Scientist: The target is a bacterial dCMP deaminase family protein.

Target sequence: MSQTRPGWDEYYLGIARAVAARASCLRRQVGAVVVVDNAIIATGYNGTPIGVRNCSDGGCPRCASDAPVGAGYDACICVHAEQNAIVFAARHGNATQGGVLYTTLRPCFGCAKEAIQAGIRRIVFAEPFAYASELEEVYRRLIEEAGVDLRHVPA

Starting minibinder: MSMAEVEARVRAVLAEAMALPEPVKPRELQRRMLEAVGASEDDDEVMPPVHAAIVEYLAFLEERERRRARRRRQ

This is the structural model for those sequences.
Amino acid sequence: MSQTRPGWDEYYLGIARAVAARASCLRRQVGAVVVVDNAIIATGYNGTPIGVRNCSDGGCPRCASDAPVGAGYDACICVHAEQNAIVFAARHGNATQGGVLYTTLRPCFGCAKEAIQAGIRRIVFAEPFAYASELEEVYRRLIEEAGVDLRHVPA
Amino acid sequence: MSMAEVEARVRAVLAEAMALPEPVKPRELQRRMLEAVGASEDDDEVMPPVHAAIVEYLAFLEERERRRARRRRQ
Repeated sequence: MSQTRPGWDEYYLGIARAVAARASCLRRQVGAVVVVDNAIIATGYNGTPIGVRNCSDGGCPRCASDAPVGAGYDACICVHAEQNAIVFAARHGNATQGGVLYTTLRPCFGCAKEAIQAGIRRIVFAEPFAYASELEEVYRRLIEEAGVDLRHVPA
Repeated sequence: MSMAEVEARVRAVLAEAMALPEPVKPRELQRRMLEAVGASEDDDEVMPPVHAAIVEYLAFLEERERRRARRRRQ
């Protein structure tokens, strides 16, 4: 059986998916990888901060609740995969300028803003997510004005 | 050099890094791995094992920090 080698985007998304398997969040497993000049400099998955009980141990009230998707966000102490990847890079002194963020889910508004400020030039995601029409337009304009290439590569 | 030998040398460098008390930055670890196999970062056959080892190392560092944080709570 002949196997086609994945392109680099599919490859790094595969790595992000493997990272997602480490997520401690009860609701959704997301993984992210930051690549700069063909070097993986950070990974991240969604979970509670270091030193805080895992979601599986009852550390996040929102993740343990029956709140609908998108509700109860203020009570969620889990850190997003994208945030973790960027913050861990910073924590360990690894520059993210010019990097590519690979993530299994399109970043939320907050993570997109943080990626922009981290100097990420390109965001590649596997699972789509869109806001309601007016907010989605603001999101898309933000990405466009920031000059970030936002690309969907299905799994 | 065979890919089995590439992987063996990459993993030896990974093991050395894991034994060090201070974290090695990912770009420096990648440089050491490439040096060990005599390759450059544009060698498409060598980079996947290098990337996999880097991801493993980053996971190791995070888990070590989480274990240390749990001990402080005890």

Colleague: All the structures and binding effects we discuss are computed predictions, not measurements.

Scientist: The first round is S40D, at a binder loop serine with no lasting hold on the target. Give me a call: keep, cut, or indifferent?

Colleague: Indifferent; predicted binding is flat. The aspartate finds no steady partner either, which probably explains it. The starting design remains the parent sequence, the best so far, on which each replacement is made.

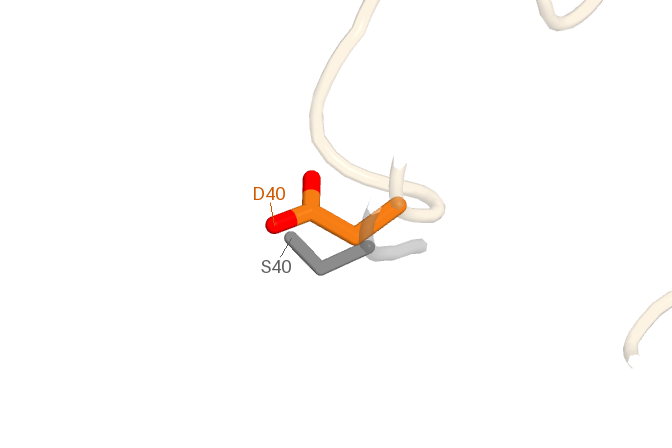
S40D, with no target residue near enough to draw; close-ups show the old side chain in gray, the new in orange and target residues in blue. Here and below, any dashes link polar atoms that lie close in one sampled model; some don't hold up in repeat predictions, and the text doesn't count them.

Scientist: Next is E41T/A52P. The binder's loop residue E41 grazes target D37 and N38, while its A52, in helix 3, has no stable contact. What's the effect on binding?

Colleague: Negative, as modelled. The backbone of binder T41 hydrogen-bonds to target N38, but binder E62 loses its hydrogen bond to target Y45 and its packing with F88. Proline may distort helix 3, though neither replacement is tested alone.

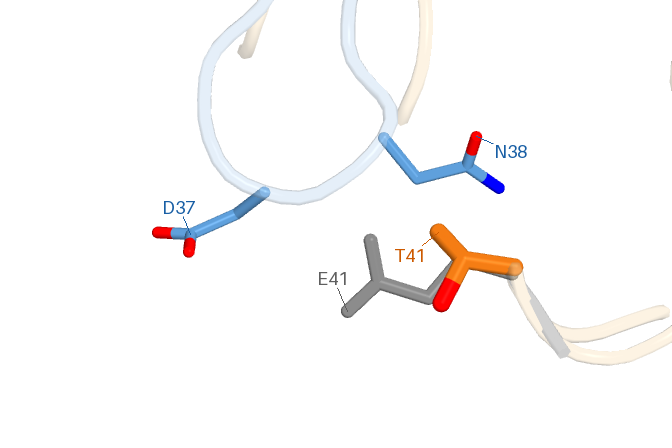
E41T beside target D37 and N38.

Scientist: Binder L58, in helix 3, rests against target A42. Which direction does binding move with L58S?

Colleague: Downward, in the prediction. Serine hydrogen-bonds to target T43, but that small polar side chain apparently cannot make up for leucine's nonpolar packing.

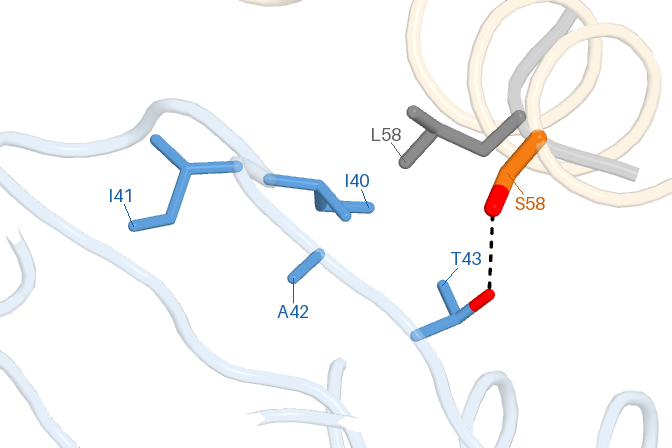
L58S with target I40, I41, A42 and T43.

Scientist: In binder helix 3, P48 lies against target Y11, and E65 forms a salt bridge with target R91. Keep, cut, or indifferent on P48D/E65R?

Colleague: Cut; predicted binding worsens greatly. Binder D48 trades the Y11 packing for a salt bridge with target R5. Binder R65 contacts target R91 and H92 and hydrogen-bonds to the histidine, but puts a positive charge beside R91. Repulsion and lost proline packing are both plausible causes, and this round cannot separate them.

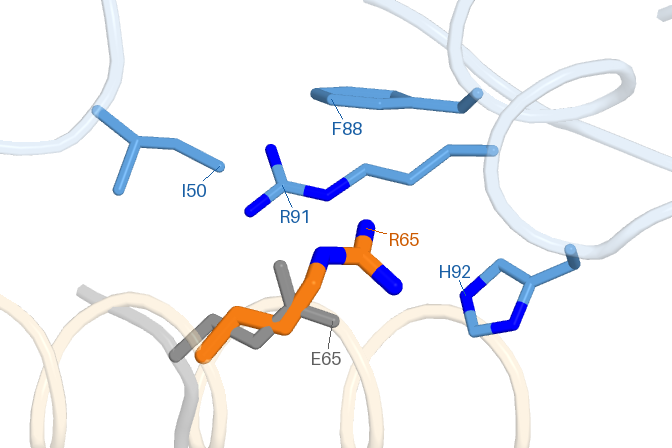
E65R among target I50, F88, R91 and H92.

Scientist: Back to binder A52, which has no regular target partner. What does A52I do to binding?

Colleague: Neutral is the prediction. Isoleucine doesn't engage the target either, so its added bulk seems to go unused.

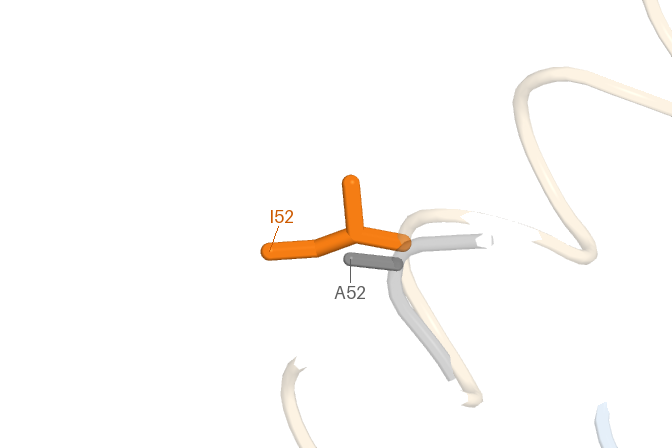
A52I, with no target residue close enough to show.

Scientist: L61V/E65D changes binder helix 3, where L61 makes no persistent contact and E65 pairs with target R91. Which way does binding go?

Colleague: Upward, by the prediction, and this becomes the parent sequence. Binder V61 nestles against target F88 and H92, while binder D65 keeps the R91 salt bridge and hydrogen-bonds to H92. Binder E62 lets go of target Y45. The shorter side chains may fit this target helix more closely, but the credit belongs to the pair.

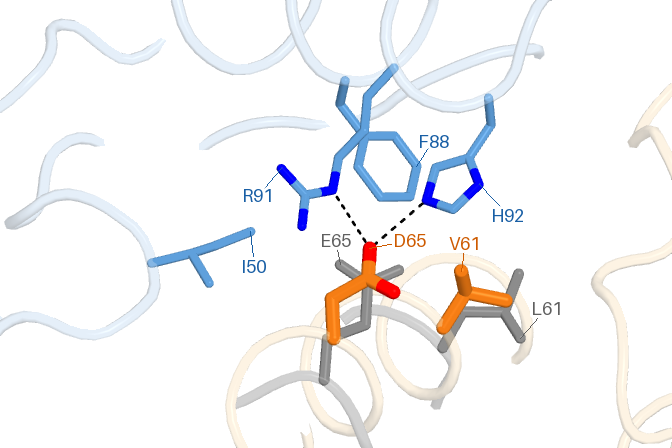
L61V/E65D facing target I50, F88, R91 and H92.

Scientist: Binder H51, in helix 3, sits among target W8, Y11, Y12 and I40, hydrogen-bonding to Y11. What's your call on H51V?

Colleague: Indifferent; computed binding holds level, so histidine stays. Valine retains only the tyrosine packing, but binder M47 now meets target W8 and binder P48 engages target Y11. Those neighbours may compensate.

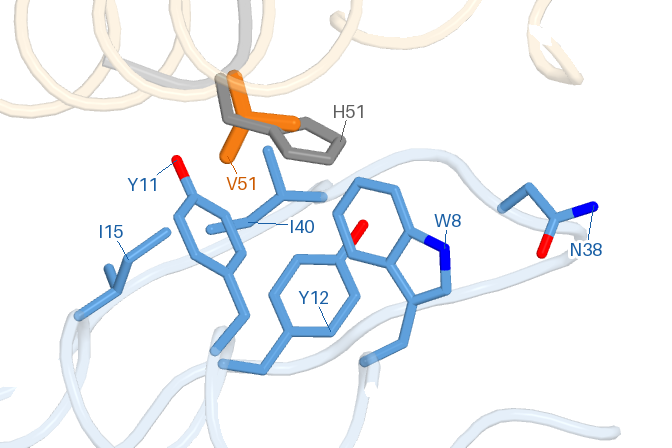
H51V surrounded by target W8, Y11, Y12 and I40.

Scientist: Binder D65 has its salt bridge to target R91 and hydrogen bond to H92. What's the effect of D65Q?

Colleague: Negative for predicted binding. Glutamine only brushes target I50, R91 and H92, and binder V61 comes away from target F88 and H92. The longer neutral side chain may unsettle nearby packing, so the missing charge need not be the cause.

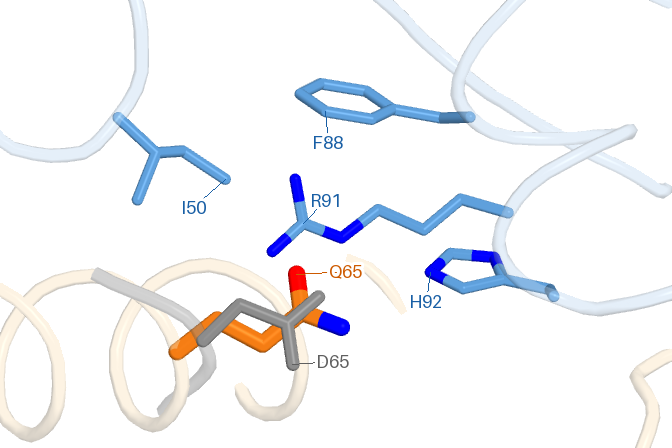
D65Q near target I50, F88, R91 and H92.

Scientist: P26, in binder helix 2, leans on target I41 and N94. Where does binding move with P26E?

Colleague: Sharply downward, as modelled. Glutamate still touches I41 and hydrogen-bonds to target H92 and N94. However, binder K25 loses its hydrogen bond to the target G93 backbone, and binder V61 loses its packing. Placing a charge against nonpolar I41 probably costs more than the new bonds return.

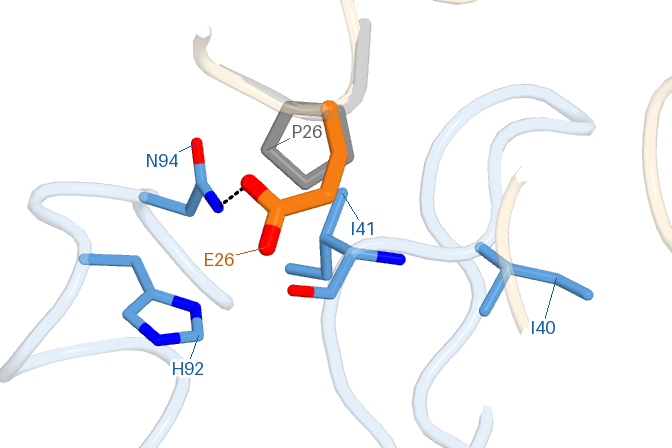
P26E with target I40, I41, H92 and N94.

Scientist: Next door, binder R27 hydrogen-bonds to the backbone of target V36 and forms a salt bridge with D37. Is R27Q a keep, a cut, or indifferent?

Colleague: Indifferent; expected binding is about the same. Glutamine settles against target A39 and I41 instead, suggesting that the salt bridge is dispensable. The parent sequence retains arginine.

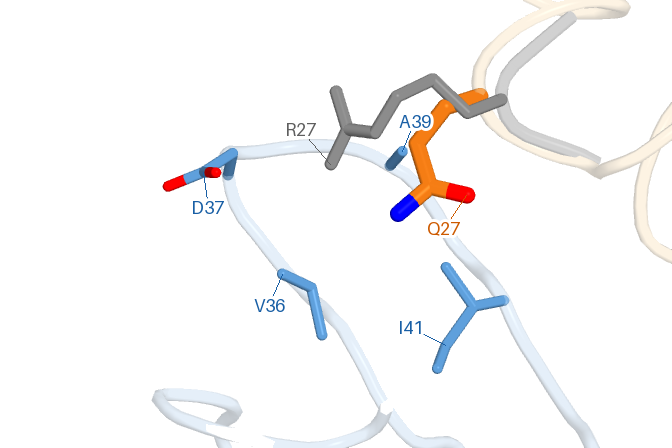
R27Q beside target V36, D37, A39 and I41.

Scientist: R27E reverses the charge of that same binder arginine, the partner of target V36 and D37. Its effect?

Colleague: Negative, the prediction says. Glutamate is left with packing against target I41. Since neutral glutamine is tolerated, the likely trouble is an acid close to the target's acidic D37.

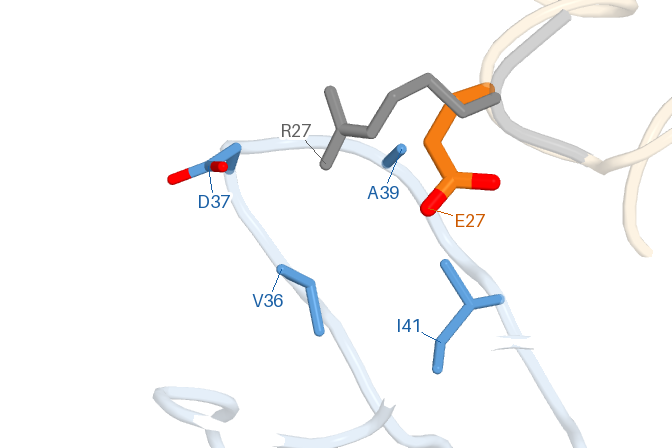
R27E beside target V36, D37, A39 and I41.

Scientist: Return to binder P26, against target I41 and N94. Which direction with P26M?

Colleague: Predicted binding moves upward, and M26 joins the parent sequence. Methionine keeps both partners and adds a backbone hydrogen bond to N94. Binder P23 and K25 also settle onto target H92 and G93, respectively, though some contacts go, including binder V61 with target F88. A flexible nonpolar side chain probably suits I41, and removing proline frees a backbone NH for bonding.

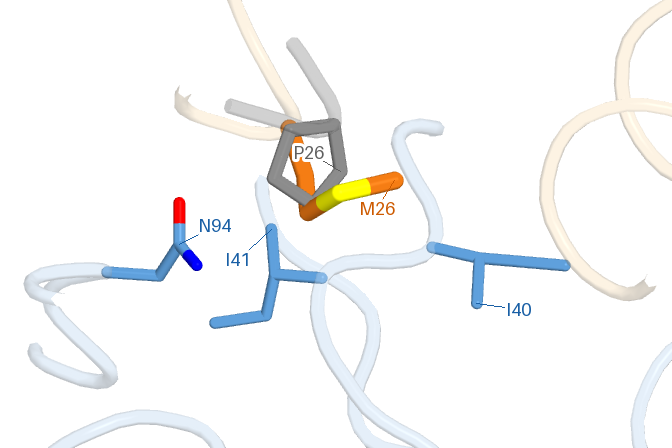
P26M with target I40, I41 and N94.

Scientist: The binder's loop residue D44 lies against target R5 in a salt bridge. Give me a call on D44Y.

Colleague: Indifferent; modelled binding is flat. Tyrosine contacts target R5 and W8 and hydrogen-bonds to W8, apparently an even trade for the charge pair.

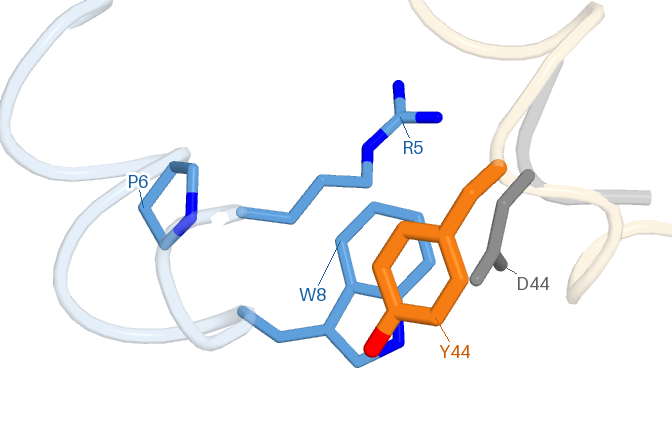
D44Y near target R5, P6 and W8.

Scientist: Binder E41 only skims target D37 and N38. What's the effect of E41K on binding?

Colleague: Neutral, as computed. Lysine gains a salt bridge with D37, and its backbone hydrogen-bonds to N38. Those contacts look favorable, so they don't explain the flat result.

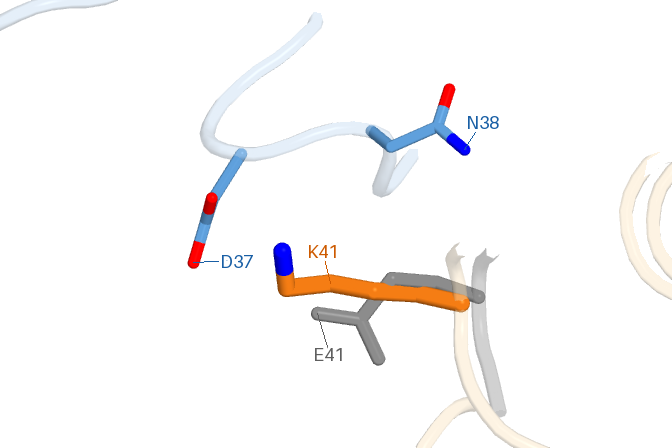
E41K beside target D37 and N38.

Scientist: Binder D65 still pairs with target R91 and hydrogen-bonds to H92. Which way does binding move with D65A?

Colleague: Nowhere; the prediction stays flat, and aspartate remains. Alanine gives up both interactions and scarcely reaches target I50 and R91. So the salt bridge seems optional, at least in this parent sequence. Small size may matter more, which would fit the earlier setback with glutamine.

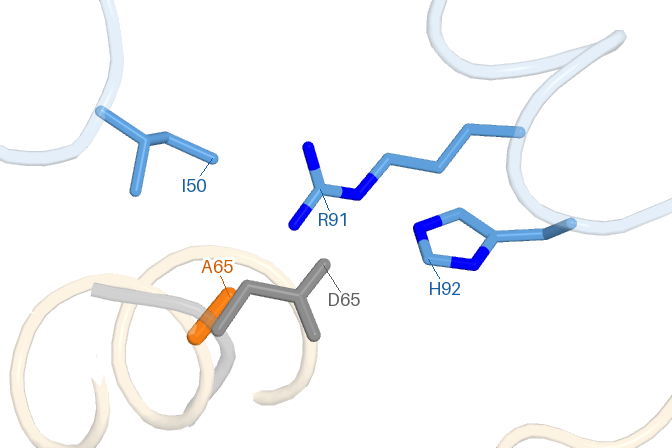
D65A with target I50, R91 and H92.

Scientist: D44E lengthens the binder acid that pairs with target R5. Keep, cut, or indifferent?

Colleague: Indifferent; predicted binding hardly changes. Glutamate preserves the salt bridge and also reaches target W8. With aspartate, glutamate and tyrosine faring alike, this loop position looks permissive.

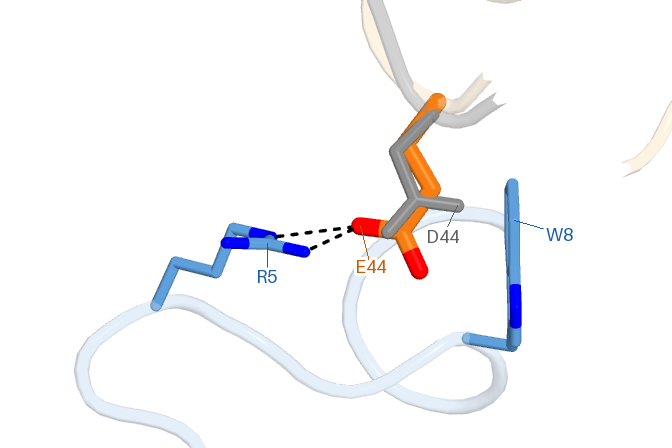
D44E near target R5 and W8.

Scientist: M47, in binder helix 3, makes only glancing contact with target W8, Y11 and N38. A verdict on the effect of M47V?

Colleague: Neutral, in the model. Valine just grazes Y11. Binder D44 shifts from target R5 to W8, which binder V46 also meets. Methionine probably contributes little here, but it stays in the parent sequence.

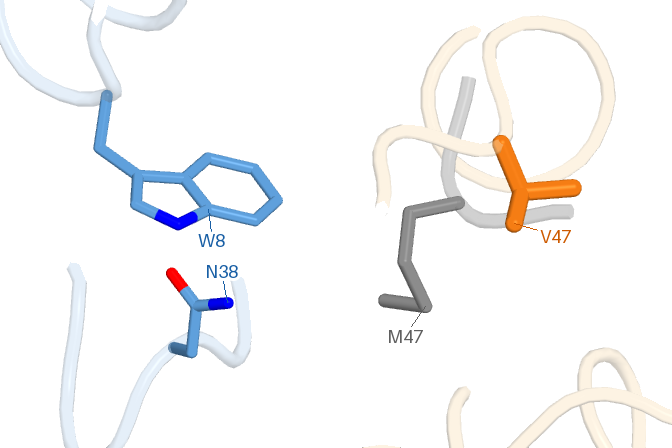
M47V with target W8 and N38.

Scientist: Binder V55, also in helix 3, lightly touches target I15 and I40. In which direction does V55W take binding?

Colleague: Downward, by the prediction. Tryptophan reaches target A18 and V19, so a lack of contact doesn't explain it. Its large ring may be awkward to accommodate between the binder helix and the target.

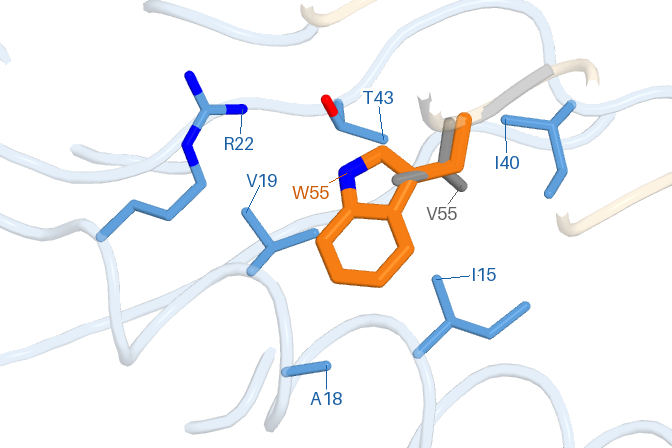
V55W among target I15, A18, V19, R22, I40 and T43.

Scientist: Its neighbour, binder I54, presses against target I40. What's the call on I54Q?

Colleague: Keep; predicted binding improves. Glutamine lies against target A39 and hydrogen-bonds to the backbone of I40. Binder Q30 also gains a hydrogen bond to the target D37 backbone, and binder M47 and H51 pick up target N38 and W8, respectively. The amide likely satisfies an available backbone group on the target strand, which isoleucine's side chain cannot do.

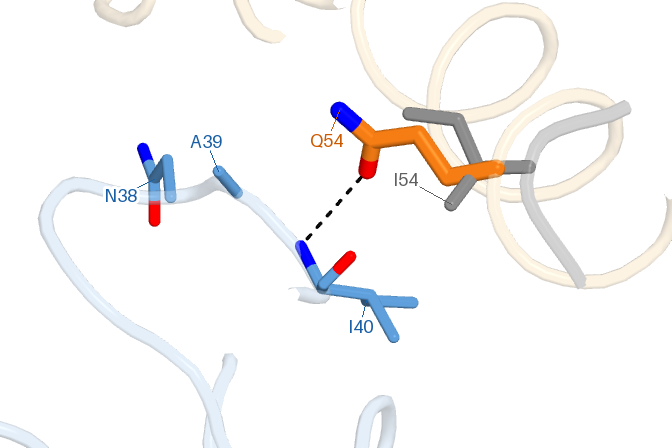
I54Q alongside target N38, A39 and I40.

Scientist: Which design comes out best overall?

Colleague: The one carrying P26M/I54Q/L61V/E65D. It is predicted to bind far better than the start, and its interface is modelled with confidence.

Final sequence: MSMAEVEARVRAVLAEAMALPEPVKMRELQRRMLEAVGASEDDDEVMPPVHAAQVEYLAFVEERDRRRARRRRQ

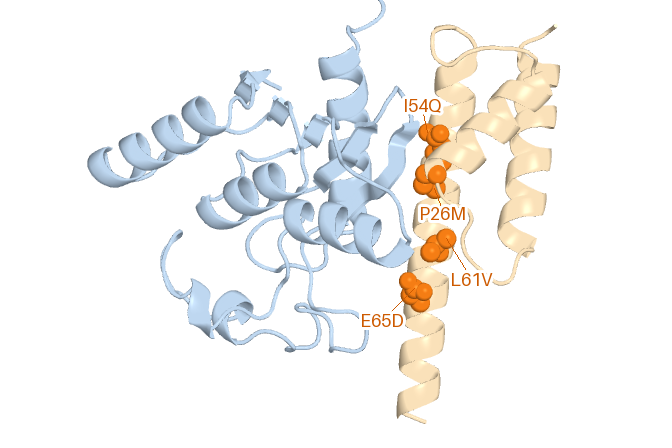
The whole final complex, with the target pale blue, the binder pale orange and the side chains of P26M/I54Q/L61V/E65D as orange spheres.

Scientist: So what does this target want from a binder?

Colleague: The predictions favor a mix of nonpolar packing and backbone hydrogen bonding along the target strand from A39 to T43. On the binder, that means methionine at 26 against target I41 and N94, glutamine at 54 to bond with the target I40 backbone, leucine at 58 over target I40 to A42, and a compact valine at 55. Facing target R91 and H92, they favor short side chains at binder 61 and 65: valine and aspartate help as a pair, and alanine serves about as well at 65.

Around that core, binder H51 occupies the target's aromatic patch of W8, Y11 and Y12, although valine is tolerated. Binder R27 and D44 pair with target D37 and R5, respectively, yet each accepts an uncharged substitute. Binder E62 pairs with target R22, but its importance is untested.

The predictions argue against glutamate at binder 26 or 27, tryptophan at 55, serine at 58 and glutamine at 65. E41T/A52P and P48D/E65R are also disfavored, with a mid-helix proline and a positive charge beside target R91 as suspects only. An added salt bridge or hydrogen bond does not by itself promise better predicted binding, so weigh it against the packing it displaces and the charges around it.